# Side chains at a strand pairing: a minibinder for a cyclic di-GMP-binding protein

The target is a cyclic di-GMP-binding protein from Gammaproteobacteria, possibly a single domain of the full protein. Its site centers on a β-strand that a 66-residue minibinder pairs with.

Target sequence: MTLRGFKPSGVIEFGVRSDEVVTQSTLNLQYTPSPSLIPVQSHLKVFLNDQLMGVQTIEKDQLGKPNQLKMAIDPRYITDFNRIRLEFVGHYQNVCENPANSTLWLEVGKGSSLSLTVQKLPLE

Starting binder: GGYRYRISLFYEDDPDIVRIRLIDQDGNVYLFRYDRRTRTLTALDENGERVRRNAHAEYIRPTADR

Predicted starting complex, target first:
């Protein structure tokens, strides 16, 4: 998916069965920041069910190429229905930015995954 | 008893397709493809090809009575 200045958010949904408990969750993101971004000022926020899980600052040596992020997702906030929201905060110049600028983007690639360690509950 | 497993959801360019890897507590690996449009779960082999119907042992899950 491509995140842009005018559409900076992407949503990933997943469910958890009522007879299962998630004990560990890890988001693995493959992302390519536009080569035009200002490093450090540009970043990627990750939310689970409106709770901030982390912020990845975009560094200079990451620009224009694929990068990997491994981020823990706190299982205490996981429910039966879950939304992970990725929010791109991008800057390409210091003043007078146009959110529709074609160089203002971050690509989230198909190398991305969500890994869950699941404990199945005993039946009753 | 319960039991523990690790499941990974791999996202594709097609938003209606999810690739799944399940690793059970004994270390056995199972691969699937889920189609959200048809709600169809397809078991895959290590090459990503559909598993034949007669290879059904890899589908067996413990029942509550076991």
């Amino acid at each position: 998916m491509t995140l842009r200045g005018f559409k900076p958010s992407g949503v990933i949904e997943f469910g958890v069965r009522s007879d299962e408990v998630v004990t560990q969750s890890t988001l693995n993101l493959q992302y390519t920041p536009s080569p035009s971004l200002i490093p450090v000022q540009s970043h990627l926020k990750v939310f689970l069910n409106d709770q901030l899980m982390g912020v990845q600052t975009i560094e200079k040596d990451q620009l224009g190429k694929p990068n990997q992020l491994k981020m823990a997702i706190d299982p205490r906030y996981i429910t039966d229905f879950n939304r992970i929201r990725l929010e791109f905060v991008g800057h390409y110049q210091n003043v007078c930015e146009n959110p529709a600028n074609s160089t203002l983007w971050l690509e989230v690639g198909k190398g991305s995954s969500l890994s869950l360690t699941v404990q199945k509950l005993p039946l009753e | 008893g319960g039991y523990r497993y690790r499941i990974s959801l791999f996202y594709e360019d097609d938003p209606d397709i999810v690739r799944i890897r399940l690793i059970d507590q004994d270390g056995n690996v199972y691969l699937f493809r889920y189609d959200r449009r048809t709600r169809t779960l397809t078991a895959l082999d290590e090459n990503g090809e559909r598993v034949r119907r007669n290879a059904h042992a890899e589908y067996i899950r413990p029942t509550a009575d076991r």

At the start, the binder's first strand and the following loop run antiparallel to target residues Ser112 to Lys120. Binder Tyr3, Tyr5, Ile7, Leu9 and Tyr11 form backbone hydrogen bonds with target Lys120, Val118, Leu116, Leu114 and Ser112, respectively.

Nothing here is measured experimentally: all structures and binding effects are computational predictions. Each trial makes substitutions in the baseline, the best binder so far, and is compared with it.

## 1. Y3W/I7T

Y3W/I7T is predicted to be strongly deleterious, and the variant has no reliable placement on the target. In the baseline, Tyr3 rests against target Lys120 and Ile7 against target Leu116. Tryptophan may crowd the first contact, or the smaller, polar threonine may weaken the second. The baseline stays.

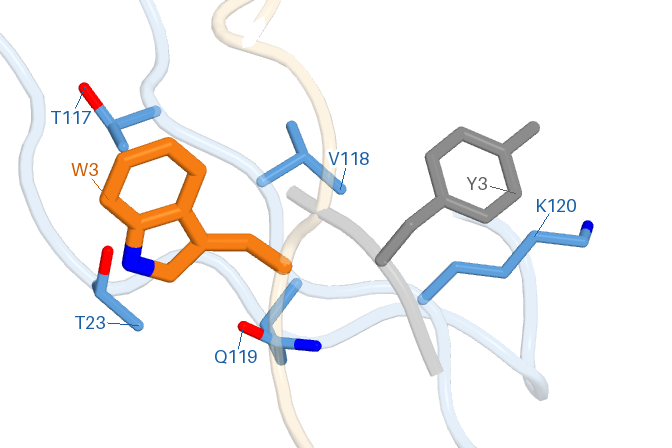
Y3W overlaid on the baseline pose near target Gln119 and Lys120, with the old side chain gray, the new one orange and target residues blue. Dashes in these pictures mark polar contacts in a single prediction; the text follows the consensus of the predictions, so the two can differ.

## 2. F10Y/A64L

The predicted effect of F10Y/A64L is neutral, so neither substitution is kept. Tyr10 lies against target Ser113 as phenylalanine does, suggesting room for the hydroxyl. Helix position 64 makes no lasting contact with either side chain.

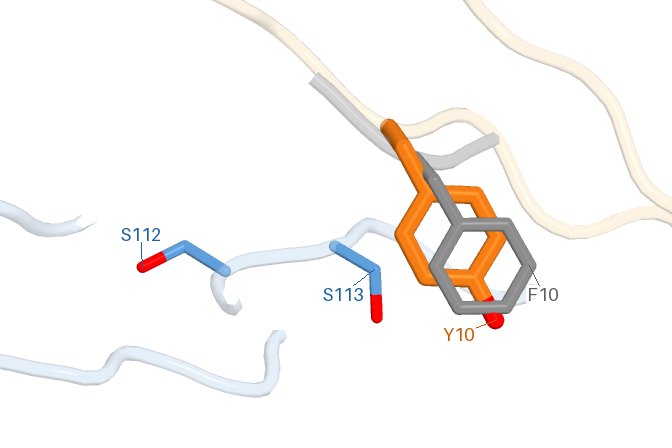
F10Y beside target Ser112 and Ser113.

## 3. L9I/F10Y/D13W

L9I/F10Y/D13W is predicted to bind far worse, with no dependable pose, and is dropped. Since F10Y is tolerated in trial 2, suspicion falls on the other two. Isoleucine adds β-branching where Leu9 pairs with target Leu114, while tryptophan replaces a loop acid near target Lys110 with a bulky ring.

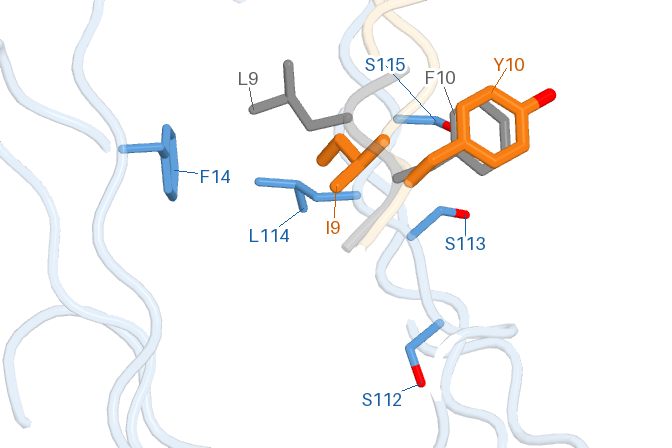
L9I and F10Y overlaid on the baseline pose, near target Phe14, Ser113 and Leu114.

## 4. I7S/Y11H

For I7S/Y11H the predicted effect is strongly negative, and the binding mode is uncertain. Serine removes most of the side chain that meets target Leu116, and histidine puts a smaller, more polar ring where Tyr11 touches target Ile12 and Ser113. Either could cost nonpolar contact. The baseline is unchanged.

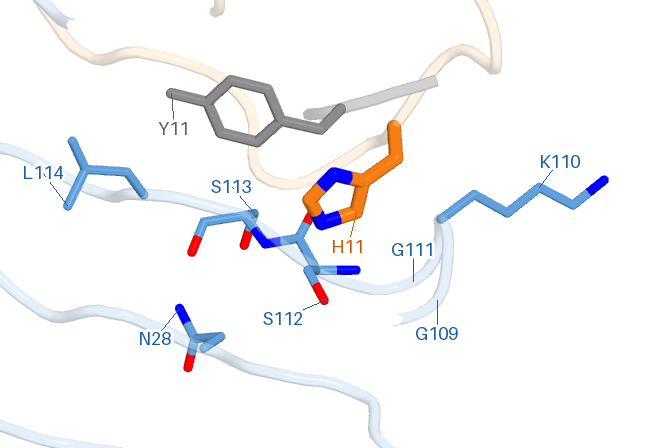
Y11H overlaid on the baseline pose, near target Ser112, Ser113 and Leu114.

## 5. Y11F/T63I

Y11F/T63I is predicted to be strongly beneficial and becomes the baseline. Phe11 keeps tyrosine's contacts and adds packing with target Leu27, Ser112 and Leu114, plausibly because a ring without a hydroxyl suits these largely nonpolar surroundings.

In the binder's helix, Ile63 forms a backbone hydrogen bond with target Gly15, where threonine has no stable contact. Binder Arg36 also gains a hydrogen bond to the backbone of target Glu13, and binder Arg66 settles against target Phe14 and Gly15. The two substitutions share the credit.

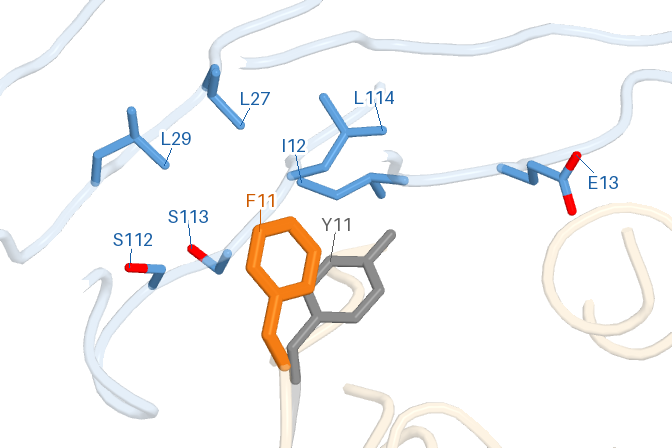
Y11F among target Ile12, Leu27, Leu29 and Leu114.

## 6. I7L/F11M/D13Q

I7L/F11M/D13Q is predicted to bind worse and is discarded. Leu7 keeps its backbone pairing but loses the packing against target Leu116. Met11 trades target Ile12, Leu27, Ser113 and Leu114 for Met1 and Val108, while Gln13, like aspartate, only grazes target Lys110. Both hydrophobic replacements change the fit, so shape may matter as well as greasiness.

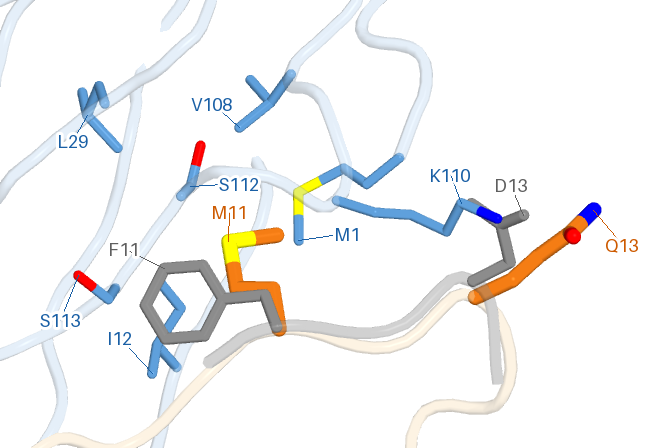
F11M and D13Q near target Met1, Val108, Lys110 and Ser112.

## 7. R53H/E58D

R53H/E58D is predicted to be neutral and is not adopted. Loop position 53 stays away from the target, and the shortened acid at helix position 58 still only brushes target Arg17. Binder Arg66 loses its contacts with target Phe14 and Gly15 at no evident cost.

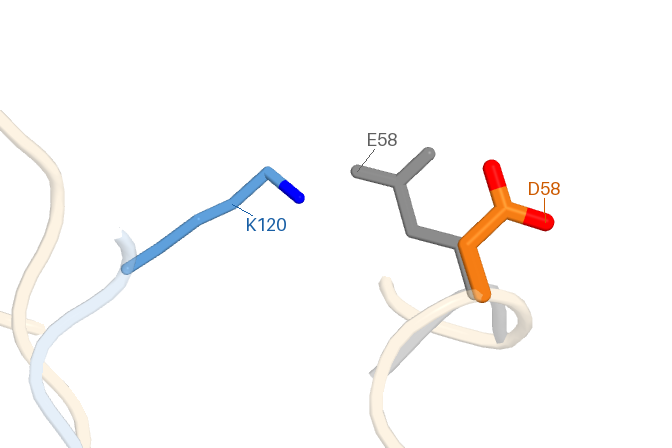
E58D with target Lys120.

## 8. L9M/F11D

The prediction for L9M/F11D is strongly negative, with no trustworthy pose, and the baseline stands. Aspartate puts a charge where Phe11 meets target Ile12, Leu27 and Leu114, and burying it would be costly. That is a likely cause, although methionine at strand position 9 may contribute.

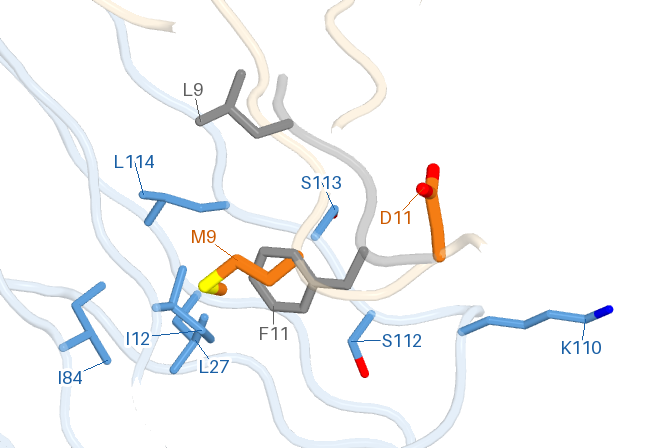
L9M and F11D overlaid on the baseline pose, near target Ile12, Leu27 and Leu114.

## 9. F32Y/Y59I

F32Y/Y59I is predicted to bind better and is carried forward. Position 32, in the third strand, has no persistent target contact before or after. In the helix, Tyr59 skims target Glu20 and Lys120, whereas Ile59 skims only Glu20, and binder Tyr3 now packs against Lys120. The smaller side chain may make room, but the contacts explain the gain only weakly.

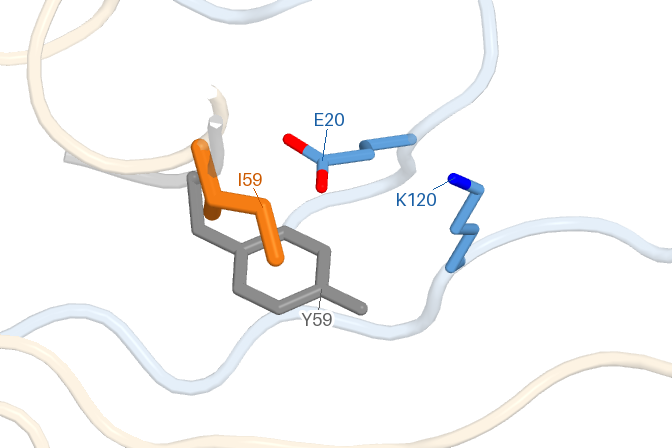
Y59I near target Glu20 and Lys120.

## 10. Y5N/E12Q

The predicted effect of Y5N/E12Q is neutral, leaving the baseline in place. Asn5 retains the backbone pairing with target Val118 but gives up tyrosine's packing and its hydrogen bond to target Glu20. Binder Tyr3 takes over the Glu20 contacts, which may compensate. Gln12 loses only a faint contact with target Lys110.

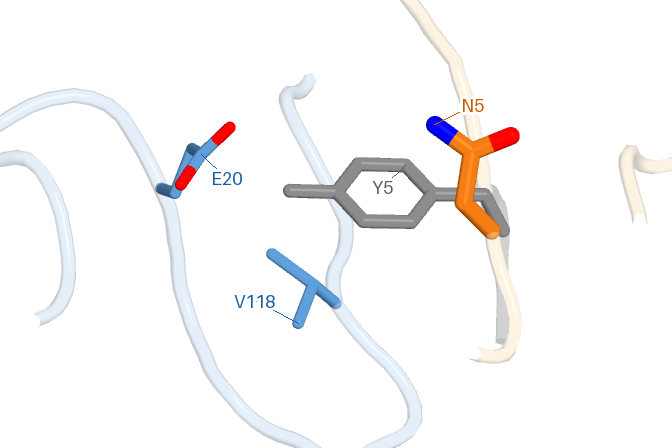
Y5N beside target Glu20 and Val118.

## 11. R4K/E58L

R4K/E58L is predicted to be strongly deleterious and is rejected. Lys4 lies against target Thr117 as arginine does, and position 58 shifts its glancing contact from target Arg17 to Lys120. Binder Asp13 even gains a salt bridge to target Lys110. These contacts do not explain the loss.

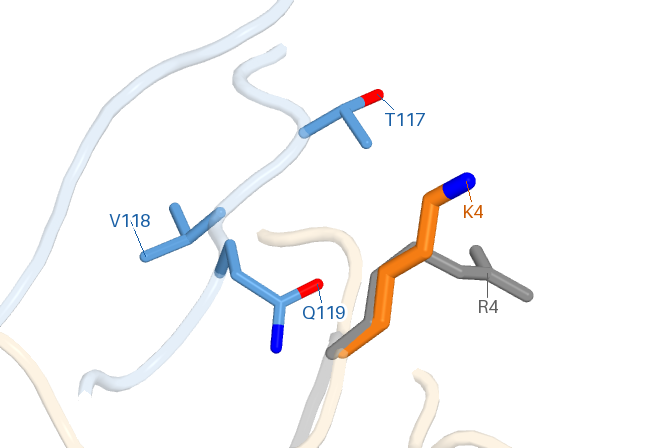
R4K alongside target Thr117, Val118 and Gln119.

## 12. I7V/L9F/E58M

I7V/L9F/E58M is predicted to bind much worse and is set aside. Val7 still meets target Leu116, Phe9 still pairs with target Leu114, and Met58 remains peripheral. However, the pose shifts, and binder Arg36, Pro62 and Ile63 lose their interactions with target Glu13, Arg17 and Gly15, respectively. Resizing the strand's side chains may disturb how the helix sits, though this trial also removes the acid at 58, as trial 11 does.

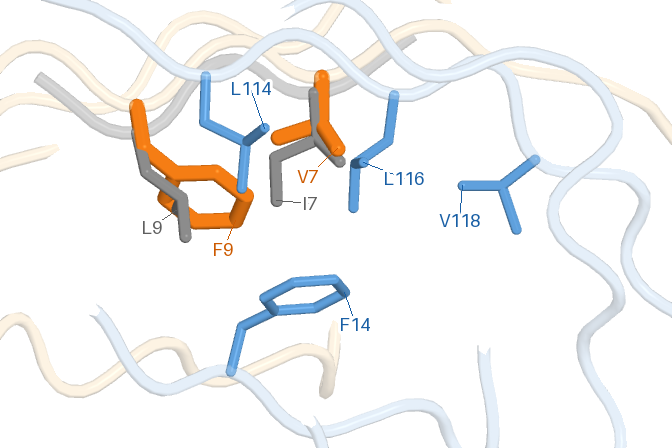
I7V and L9F near target Phe14, Leu114 and Leu116.

## 13. Y3D/R4D/D65Y

Y3D/R4D/D65Y has a large negative predicted effect, so the baseline remains. Asp3 loses tyrosine's hydrogen bonds and packing at target Gln119 and Lys120. Asp4 still touches target Thr117, while Tyr65 loses a marginal contact with target Gly15. The binder moves, and its Ile7 no longer packs against target Leu116. Aspartate is a poor strand former, so two in a row may loosen this end of the pairing.

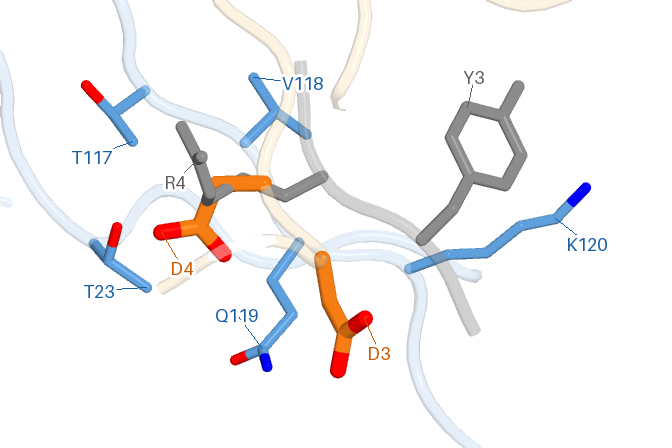
Y3D and R4D near target Thr117, Gln119 and Lys120.

## 14. G1Q/R6N

G1Q/R6N is predicted to be neutral and is not retained. The N-terminal residue stays at the edge of target Pro122. Asn6 preserves arginine's hydrogen bond to target Thr117 and adds one to the backbone of target Leu116, so a positive charge seems unnecessary here.

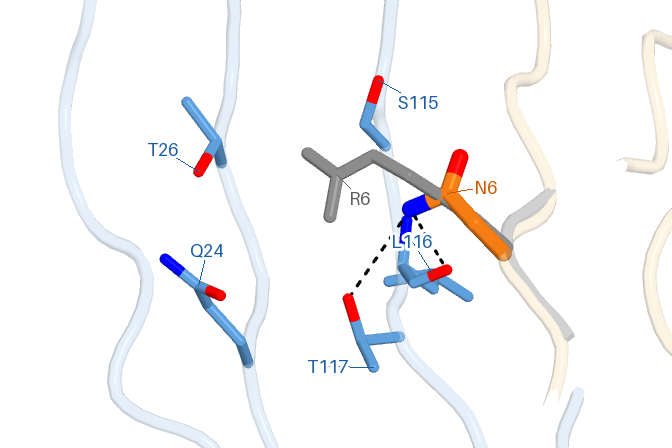
R6N near target Leu116 and Thr117.

## 15. L31Y/P62S/A64M

L31Y/P62S/A64M is predicted to be beneficial and becomes the baseline. Position 31, in the third strand, remains out of contact. Ser62 meets target Arg17 as proline does, and Met64 just reaches target Glu13.

Elsewhere, binder Leu9 gains packing with target Ile12 and Phe14, and binder Phe10 with target Gly111, although Phe11 loses target Leu114. Replacing a helix proline may let the binder settle differently, but no substitution is isolated.

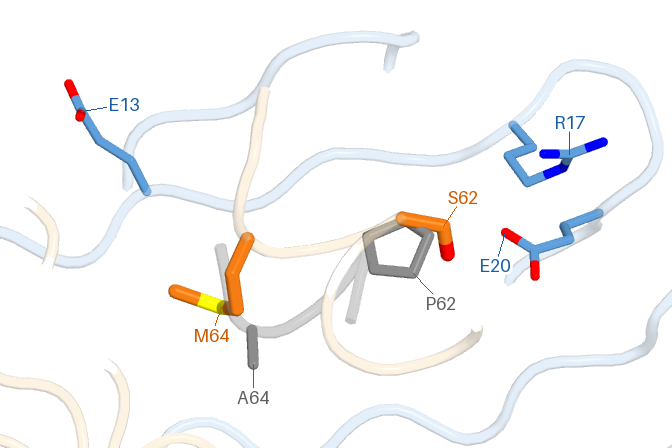
P62S and A64M near target Glu13, Arg17 and Glu20.

## 16. Y5F/F11V

For Y5F/F11V the predicted effect is neutral, and the baseline holds. Phe5 cannot hydrogen-bond to target Glu20, but binder Ser62 now does. Val11 keeps target Met1 and Ser112 while losing Ile12, Leu27, Leu29, Leu86 and Ser113. The contacts do not fully explain this tolerance, but an aromatic ring at 11 appears dispensable in this background.

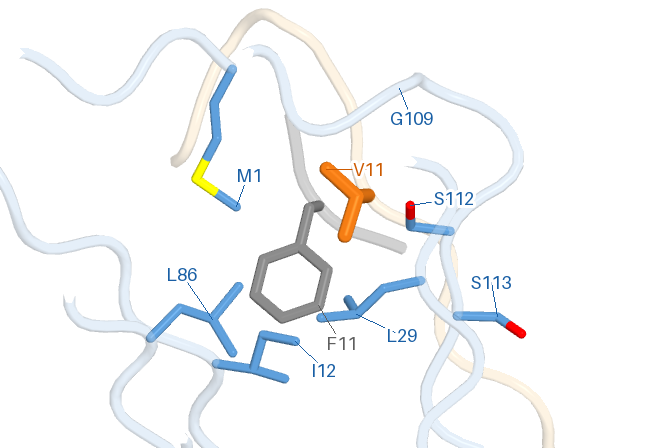
F11V near target Met1, Ile12, Leu29 and Leu86.

## 17. Y30F/R52P

Y30F/R52P is predicted to bind about as well as the baseline, which stays. Neither strand position 30 nor loop position 52 holds a target contact before or after, consistent with the lack of effect.

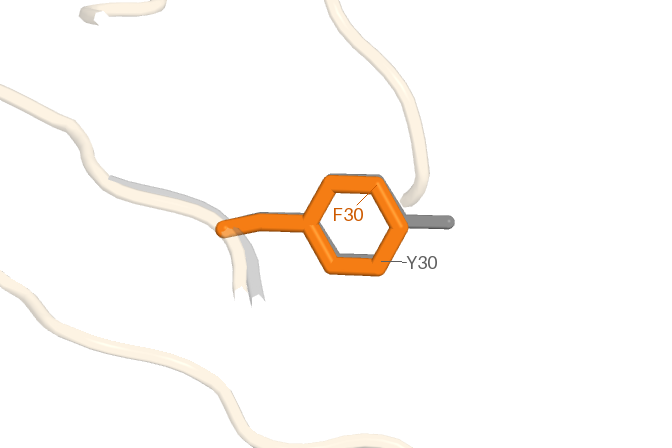
Y30F, with no target residue close enough to be drawn.

## 18. E12L/I63Y

E12L/I63Y is predicted to be deleterious and is dropped. Leu12 loses a slight contact with target Met1. Tyr63 keeps the backbone bond to target Gly15 but packs against Gly15 and Leu116 instead of Phe14. Binder Leu9, Phe10 and Phe11 each lose some packing, suggesting that the larger ring may unsettle the neighboring strand.

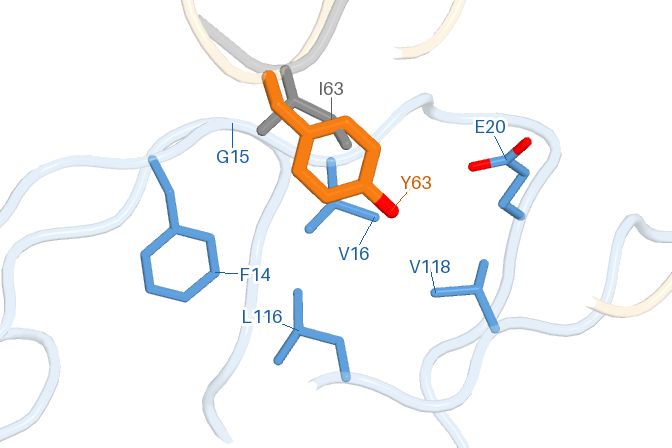
I63Y among target Phe14, Gly15 and Leu116.

## 19. R36N/R53P

The predicted effect of R36N/R53P is positive, and both substitutions are kept. Asn36 gives up arginine's contacts with target Glu13, and Pro53 remains away from the target. Meanwhile, binder Val18, Ile59 and Ile63 gain packing with target Ile12, Arg17 and Gly15, respectively. The benefit may be indirect, through loop changes that let the binder sit closer.

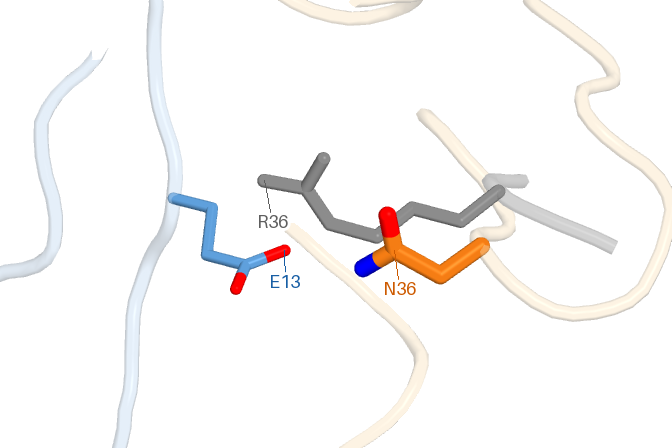
R36N with target Glu13.

## The final design and what the target favors

The best design is the trial 19 variant, carrying Y11F/L31Y/F32Y/R36N/R53P/Y59I/P62S/T63I/A64M. It is predicted to bind far better than the start, with a confidently modelled interface.

Final binder: GGYRYRISLFFEDDPDIVRIRLIDQDGNVYYYRYDNRTRTLTALDENGERVRPNAHAEIIRSIMDR

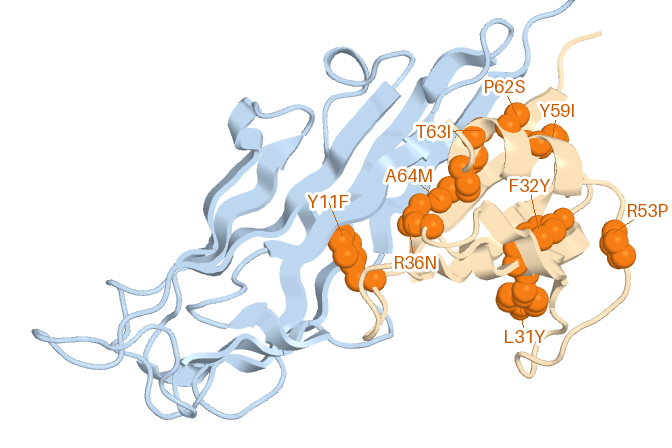
The final complex, with the target pale blue, the binder pale orange and side chains that differ from the start as orange spheres.

The predictions favor intact backbone pairing between binder positions 3 to 11 and target Ser112 to Lys120. Tyr3, Arg4, Ile7 and Leu9 are best preserved: every variant altering one is predicted to bind worse, though always alongside other substitutions. Ile7 covers target Leu116, and Leu9 meets target Ile12 and Phe14.

Position 11 suits a nonpolar side chain facing target Ile12, Leu27, Leu29 and Leu86. Phenylalanine is retained and valine tolerated, while the methionine variant fares worse. Positions 5, 6 and 10 are more forgiving, accepting asparagine or phenylalanine, asparagine, and tyrosine, respectively.

The helix supplies a second contact surface, with Ile59, Ser62 and Ile63 against target Arg17 and Ile63 bonded to the backbone of target Gly15. Binder Asp13 adds a salt bridge to target Lys110.

With the caution that substitutions are never tested singly, the predictions favor avoiding small polar residues at 7, histidine or aspartate at 11, aspartates at 3 and 4, a hydrophobic replacement for the acid at 58, and a bulky ring at 63.